The target was a cyanobacterial ribbon-helix-helix CopG domain-containing protein, with the sequence: MPTINRTTATTDMEVTSIRLERELKERLKELADKQGYQALIRDILWDYVQRKAGDTYPALSIADIRASVAATAEREETCALTGDRISPHEPMLLALTVTGDMVPLSSKSLQPHNGKSPH

The starting design was a 90-residue minibinder: SRRYRIILILAGKVHTFDVEVDSSVESKLKAAEKIIEIAKEAAKDEPGAEEFLREFGELVRQIMLQAIERVSTLTVVLGGQIFIIEKLRN

In silico complex, binder last:
Amino acid sequence: MPTINRTTATTDMEVTSIRLERELKERLKELADKQGYQALIRDILWDYVQRKAGDTYPALSIADIRASVAATAEREETCALTGDRISPHEPMLLALTVTGDMVPLSSKSLQPHNGKSPH
Amino acid sequence: SRRYRIILILAGKVHTFDVEVDSSVESKLKAAEKIIEIAKEAAKDEPGAEEFLREFGELVRQIMLQAIERVSTLTVVLGGQIFIIEKLRN
């Protein structure tokens, strides 16, 4: 899976060692195939960091949504546009993206926000 | 497994039935195909049914594969038709 908004390596890199469960390591090697095991790990970590940055949801914009449907959450979810928390049993939207993924959205994510920046 | 009530309002008629879905891809696709088959039968004589069923089928499969475990209820309005999924008691 390609990622976007990846920082180029124009600064520096450091070597860091981590312990992984043997089964996890073997499954990662299978998924990496010819890409290279370490490159796959870096891609995964960059994807995670970008999703957790919290100031944007960089992989998704309103233009990437093909359709949305009304739903009620069964479990805690995170809005794919804003990062807002969606509680169990809260009304939400499920959006079908241009890549074919279905992602949860806060019902307010497609409306002007007055709860986060009043005034 | 989980049980869901499906309500399909299509071609002026209401179809209500239950499906059981576990976490397996096979179970989710079986449920999707049952829903699609009922919709296909209900819409077989309607103008534009082929295009509607293609769009509906794609959406139902993605809902079952990606979303069914994440929702208590879900409502789709597509082409003036209504499709509702409701999780039944725990």

The site lay mainly on the target's strands. The binder's third strand paired with the backbone of target A70 and T72, while its second helix covered target M102 and reached E77 and P104. All structures and effects reported here were computed by a predictive model, not measured. Each step applied two mutations to the parent sequence, the best design up to that point.

The first step combined V76->M, at a third-strand residue resting on target V69, with F83->L, at a fourth-strand residue with no stable target contact. Carrying both, the binder was predicted to attach more firmly, and it became the parent sequence. M76 still met target V69, and L83 made no lasting contact. The longer, flexible methionine may have fitted that hydrophobic surface better, although an effect of L83 on the binder's fold could not be excluded.

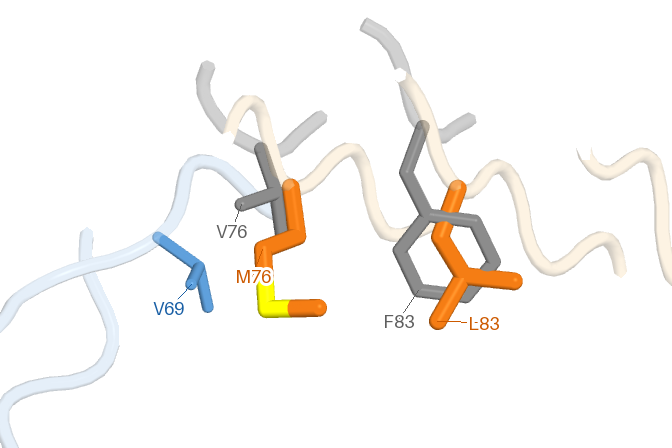
V76->M and F83->L with target V69, showing old side chains in gray, new ones in orange and the target in blue. In every panel, a dashed line is a polar contact in that particular model; the discussion ignores those that don't recur across predictions.

The next step made S72->F and T73->I in the third strand. Both original residues paired with the backbone of target T72; the serine also hydrogen-bonded to target A73 and E74, and the threonine to target T72. The change seemed to help predicted binding and was carried forward. Strand pairing survived the loss of both hydroxyls, and F72 lay against target T72 and H89. Polar contacts had been traded for nonpolar ones, but neither mutation could be credited alone.

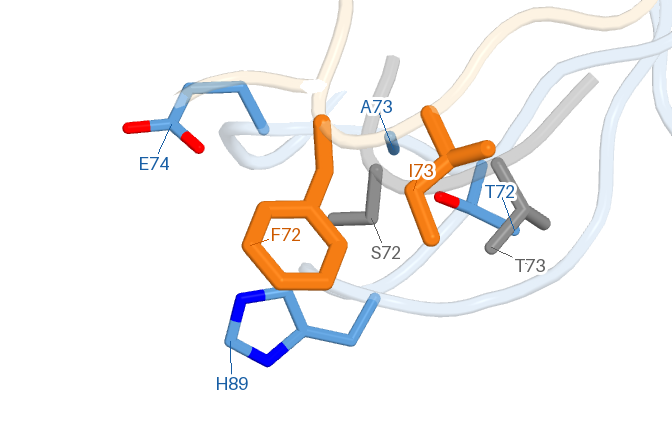
S72->F and T73->I with target T72, A73, E74 and H89.

E58->L replaced a helix residue salt-bridged to target R66, and V71->M a loop residue that grazed target T72, E74 and L94. Predicted affinity diminished relative to the parent sequence. L58 reached target L96, while M71 remained peripheral. The salt bridge was gone and binder R70 no longer lay against target E77, losses that may have outweighed the contacts gained.

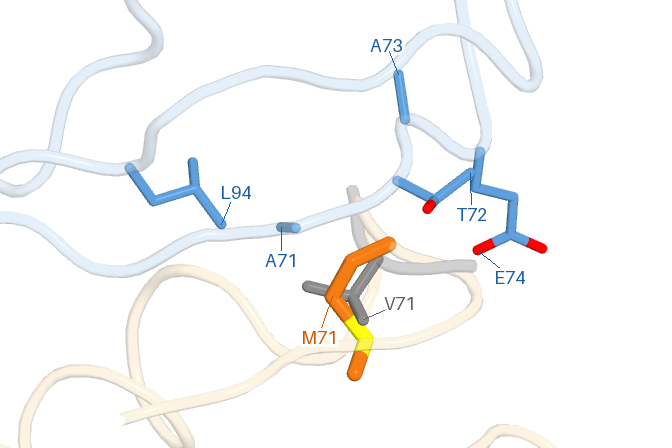
V71->M with target A71, T72, A73, E74 and L94.

In the following step, V71->I altered the same loop residue, and E69->D shortened a helix residue that only brushed target E74. With these mutations, the binder was expected to bind far worse. It could not be placed reliably on the target, so no contacts could explain why two conservative substitutions cost so much.

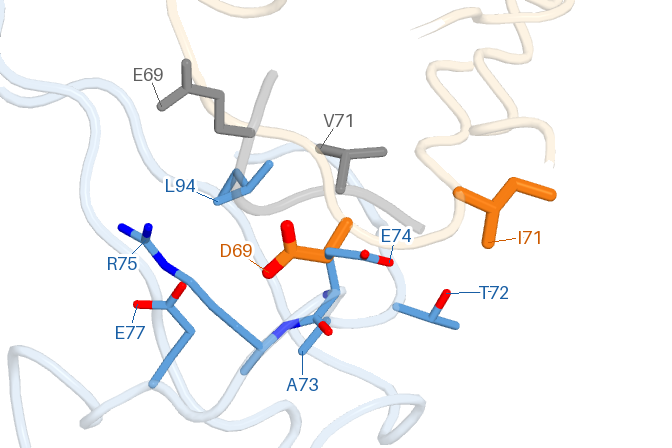
V71->I and E69->D laid onto the parent's pose, with target T72, E74, R75 and L94.

Q66->K was paired with T75->L. Binder Q66 hydrogen-bonded to the backbone of target G100 and M102 and leaned on D101 and M102, while binder T75 paired with target A70. The mutations left modelled affinity about as it was and were not kept. K66 retained the bond to target G100 and the packing on M102, and L75 preserved the strand pairing, as might be expected of a contact made through the backbone.

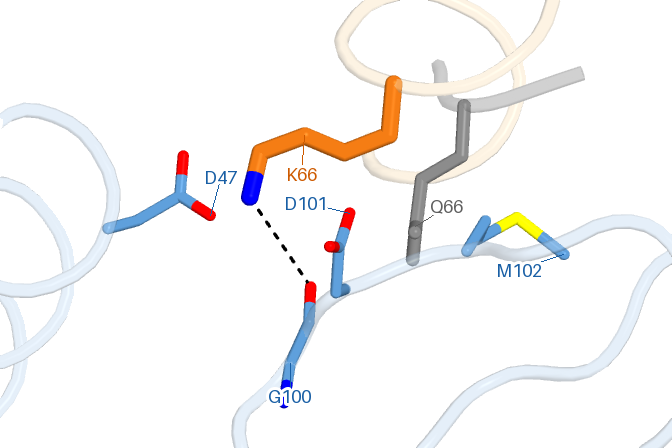
Q66->K with target D47, G100, D101 and M102.

A67->G removed a helix methyl group that touched target L94 and M102, and I73->T restored the starting residue at a position paired with target T72. Predicted binding improved, and this variant became the parent sequence. T73 regained its side-chain hydrogen bond to target T72, G67 scarcely reached L94, and binder R70 settled against target P104. Either the restored hydroxyl or a small adjustment of the helix could have been responsible.

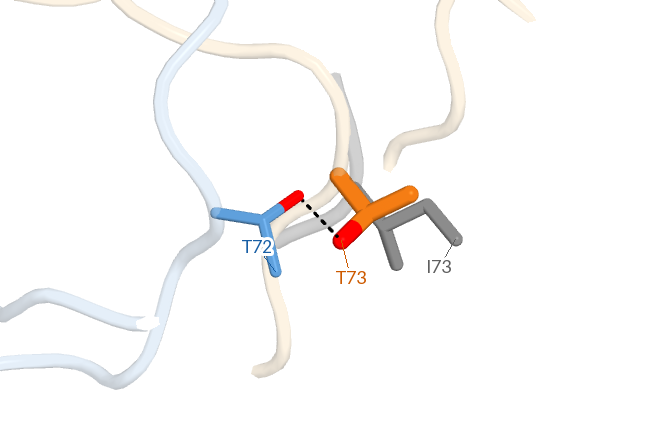
I73->T with target T72.

Q62->L and R70->Y both fell in the second helix. Q62 lay on target L96 and M102, while R70 formed a salt bridge with target E77, touched P104 and bonded to E74 through its backbone. The resulting binder was predicted to attach less firmly. Y70 kept the backbone bond and packed against target E77, L94 and P104, whereas L62 met only L96. Losing the charge pair was a plausible cause, as was losing a contact with target M102.

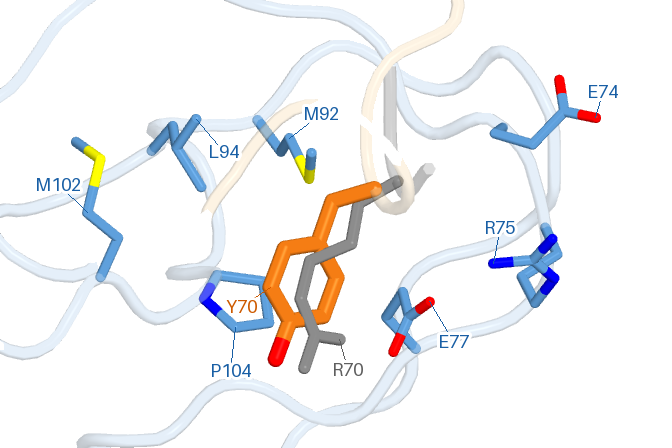
R70->Y with target E74, E77, L94 and P104.

The next step introduced F72->K, where the ring had rested on target T72 and H89, and M76->Y, where methionine had met target V69. The change seemed to hurt computed binding. K72 nevertheless gained a salt bridge with target E74, and Y76 stayed on V69. The new bridge may have added little because binder K87 already paired with that glutamate, or tyrosine may have fitted less well than methionine.

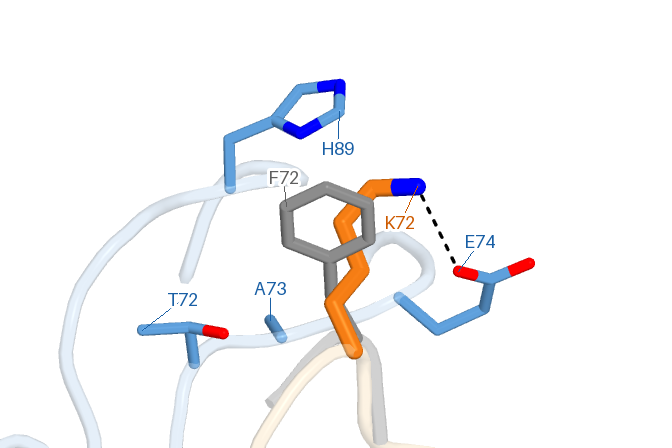
F72->K with target T72, A73, E74 and H89.

Q66->Y replaced the glutamine bonded to target G100 and M102, and V71->N the lightly engaged loop valine. Predicted affinity fell far below that of the parent sequence. Y66 made no lasting contact, and binder R70 lost its packing on target E77 and P104, although N71 gained contacts with target A71 and T72. This suggested that the helix had been unseated, at a cost the new contacts could not repay.

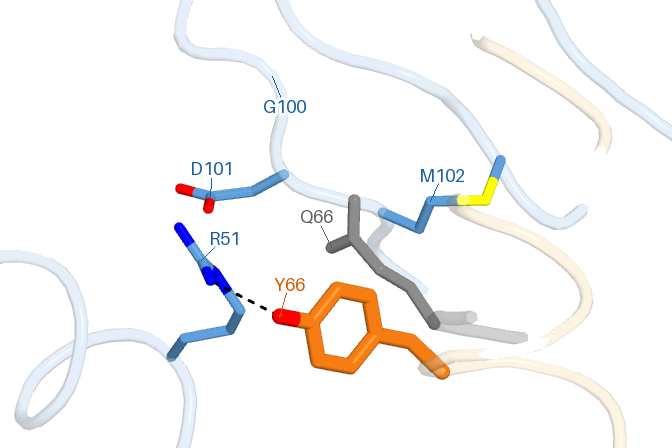
Q66->Y with target R51, G100, D101 and M102.

E58->K reversed the charge that paired with target R66, while T73->S trimmed the threonine hydrogen-bonded to target T72. With both in place, the binder was expected to bind worse. S73 kept the strand pairing and a side-chain hydrogen bond, but K58 found no stable partner. Replacing an attraction to the target arginine with a like charge offered a likely explanation, though the serine may have contributed.

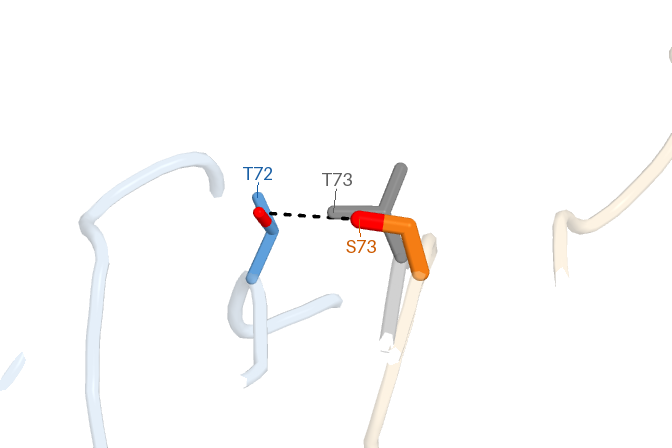
T73->S with target T72.

F72->T removed the ring lying on target T72 and H89, and R89->L changed a binder loop residue with no persistent target contact. These mutations left predicted affinity essentially unchanged, and the parent sequence was retained. The new threonine kept the backbone pairing and touched target E74, while binder V71 settled against target A71 and L94. The aromatic ring thus appeared dispensable in this background.

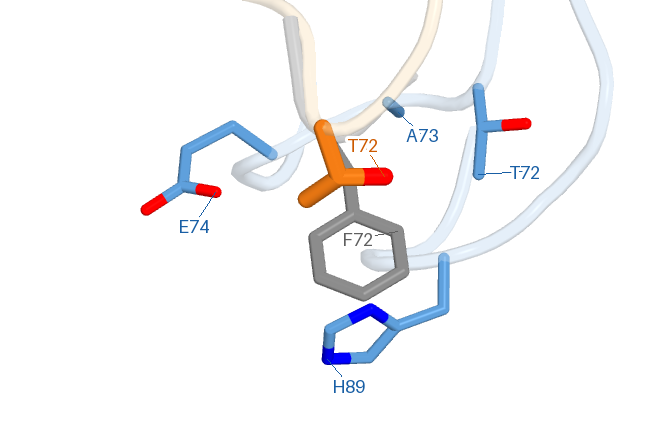
F72->T with target T72, A73, E74 and H89.

E58->D shortened the partner of target R66, and E69->S replaced a glutamate on the fringe of target E74 and R75. Modelled binding deteriorated. D58 still formed the salt bridge and S69 still skimmed target E74, so the contacts gave no clear explanation. The shorter acid may have bridged less favorably, or binder E69 may have supported the helix or attracted target R75 from a distance.

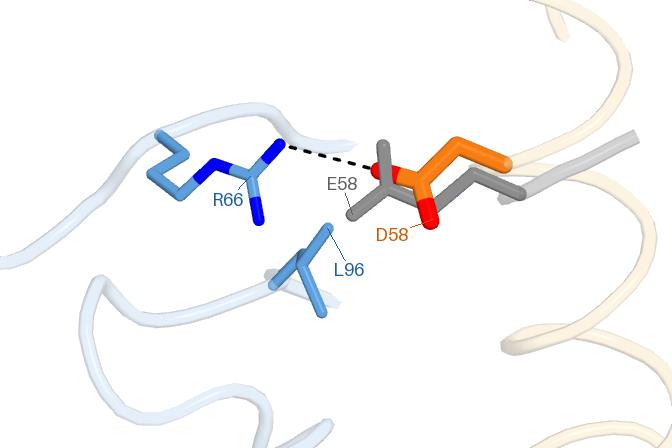
E58->D with target R66 and L96.

V14->R, at a second-strand residue that did not engage the target, accompanied F72->S, which again removed the ring from target T72 and H89. The binder was predicted to attach about as firmly as before, and neither mutation was carried forward. S72 recovered its hydrogen bonds to target A73 and E74. Polar bonding and aromatic packing therefore seemed roughly interchangeable here, provided that R14 had little effect.

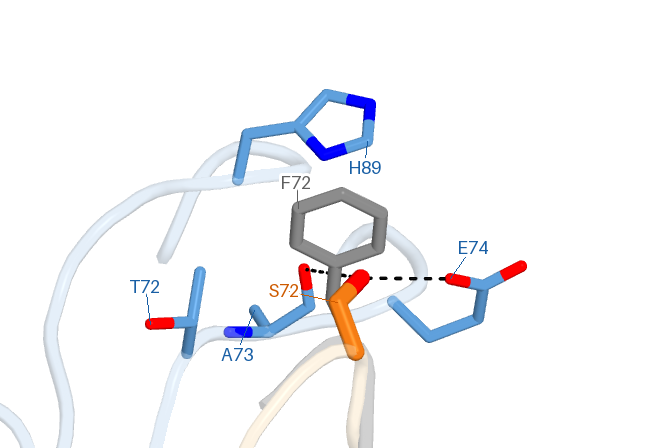
F72->S with target T72, A73, E74 and H89.

Q66->L and R70->I placed aliphatic side chains where glutamine had bonded to target G100 and M102 and arginine had paired with target E77. The change seemed to hurt predicted binding severely. No dependable bound arrangement emerged. Since neither new side chain could form a hydrogen bond or salt bridge, the helix had plausibly lost the polar contacts that positioned it.

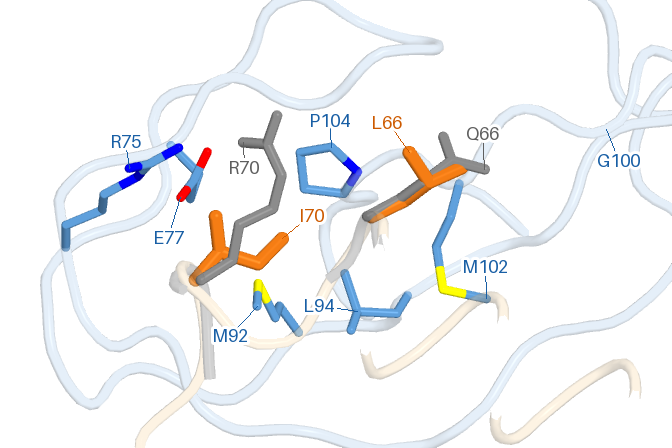
R70->I and Q66->L laid onto the parent's pose, with target E77, G100, M102 and P104.

R2->E reversed a first-strand charge in glancing contact with target E74, and L74->M changed a third-strand residue seated on target V69. Computed affinity diminished against the parent sequence. M74 touched both V69 and A71 of the target, and E2 had no stable contact. The contacts alone did not explain the decline, although an added negative charge near target E74 may have been unfavorable.

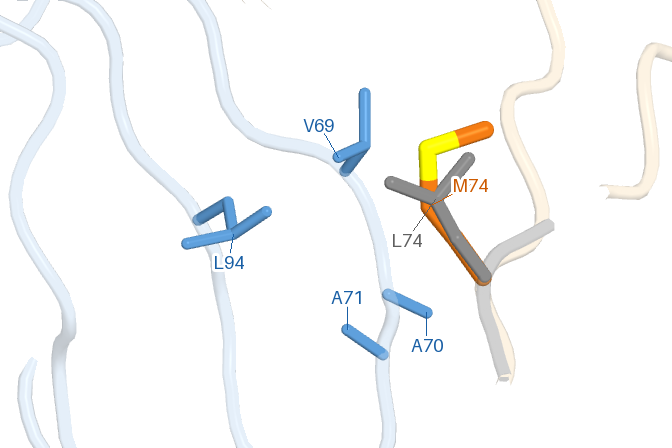
L74->M with target V69, A70, A71 and L94.

I63->L altered a helix residue lying on target M102, and R70->Q neutralized the partner of target E77. With these mutations, the binder was expected to bind far worse. L63 touched target L94 and M102, while Q70 hydrogen-bonded to E77 but lacked the salt bridge and the contact with P104. As with tyrosine and isoleucine at this position, loss of the positive charge was a likely factor, though it was never tested alone.

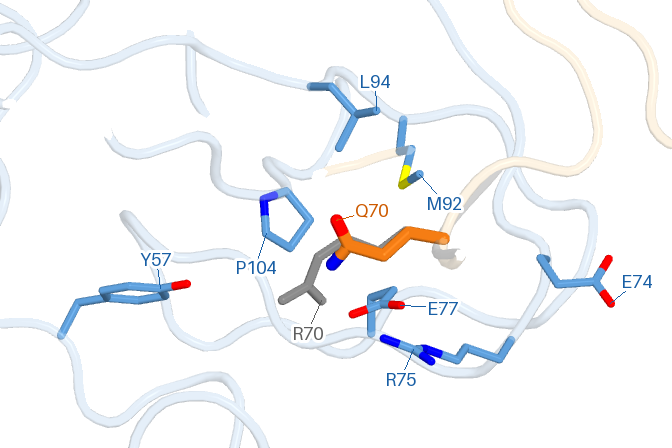
R70->Q with target E74, R75, E77 and P104.

The best design overall came from the sixth step and was predicted to bind far better than the start. It carried A67->G, S72->F, V76->M and F83->L, giving the sequence: SRRYRIILILAGKVHTFDVEVDSSVESKLKAAEKIIEIAKEAAKDEPGAEEFLREFGELVRQIMLQGIERVFTLTMVLGGQILIIEKLRN

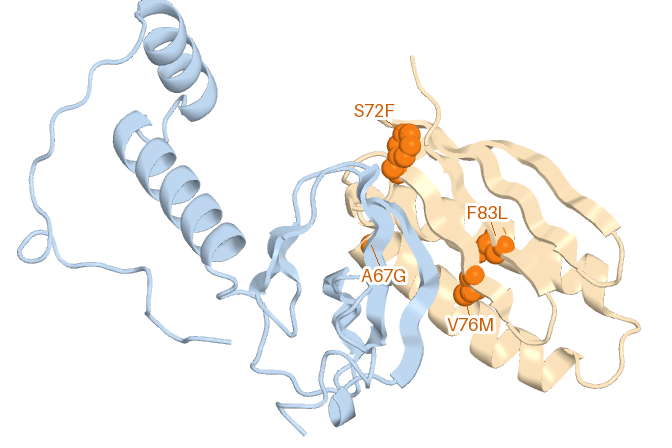
The final complex, with the target in pale blue, the binder in pale orange and side chains that differ from the start as orange spheres.

Taken together, the predictions favored a binder that paired one strand with target A70 and T72 and held a helix alongside through polar contacts. On the helix, they favored glutamate at 58 for target R66, glutamine at 66 for the backbone of target G100 and M102, with lysine tolerated, and arginine at 70 for target E77. Between these, binder Q62 and I63 covered target M102. On the strand, they favored threonine at 73, and leucine at 74 and methionine at 76 against target V69, with binder K87 nearby to pair with target E74. Binder position 72 accepted phenylalanine, threonine or serine, and position 75 threonine or leucine, consistent with their shared reliance on backbone pairing.

The predictions disfavored variants with an uncharged residue at binder position 70, leucine or tyrosine at 66, or any tested replacement of E58. Every variant that altered binder E69 or V71 also fared worse, so sparse contact did not mark a position as free to change. Because mutations came in pairs, these preferences remained inferences, but added hydrophobic contact generally failed to compensate when the helix lost a salt bridge.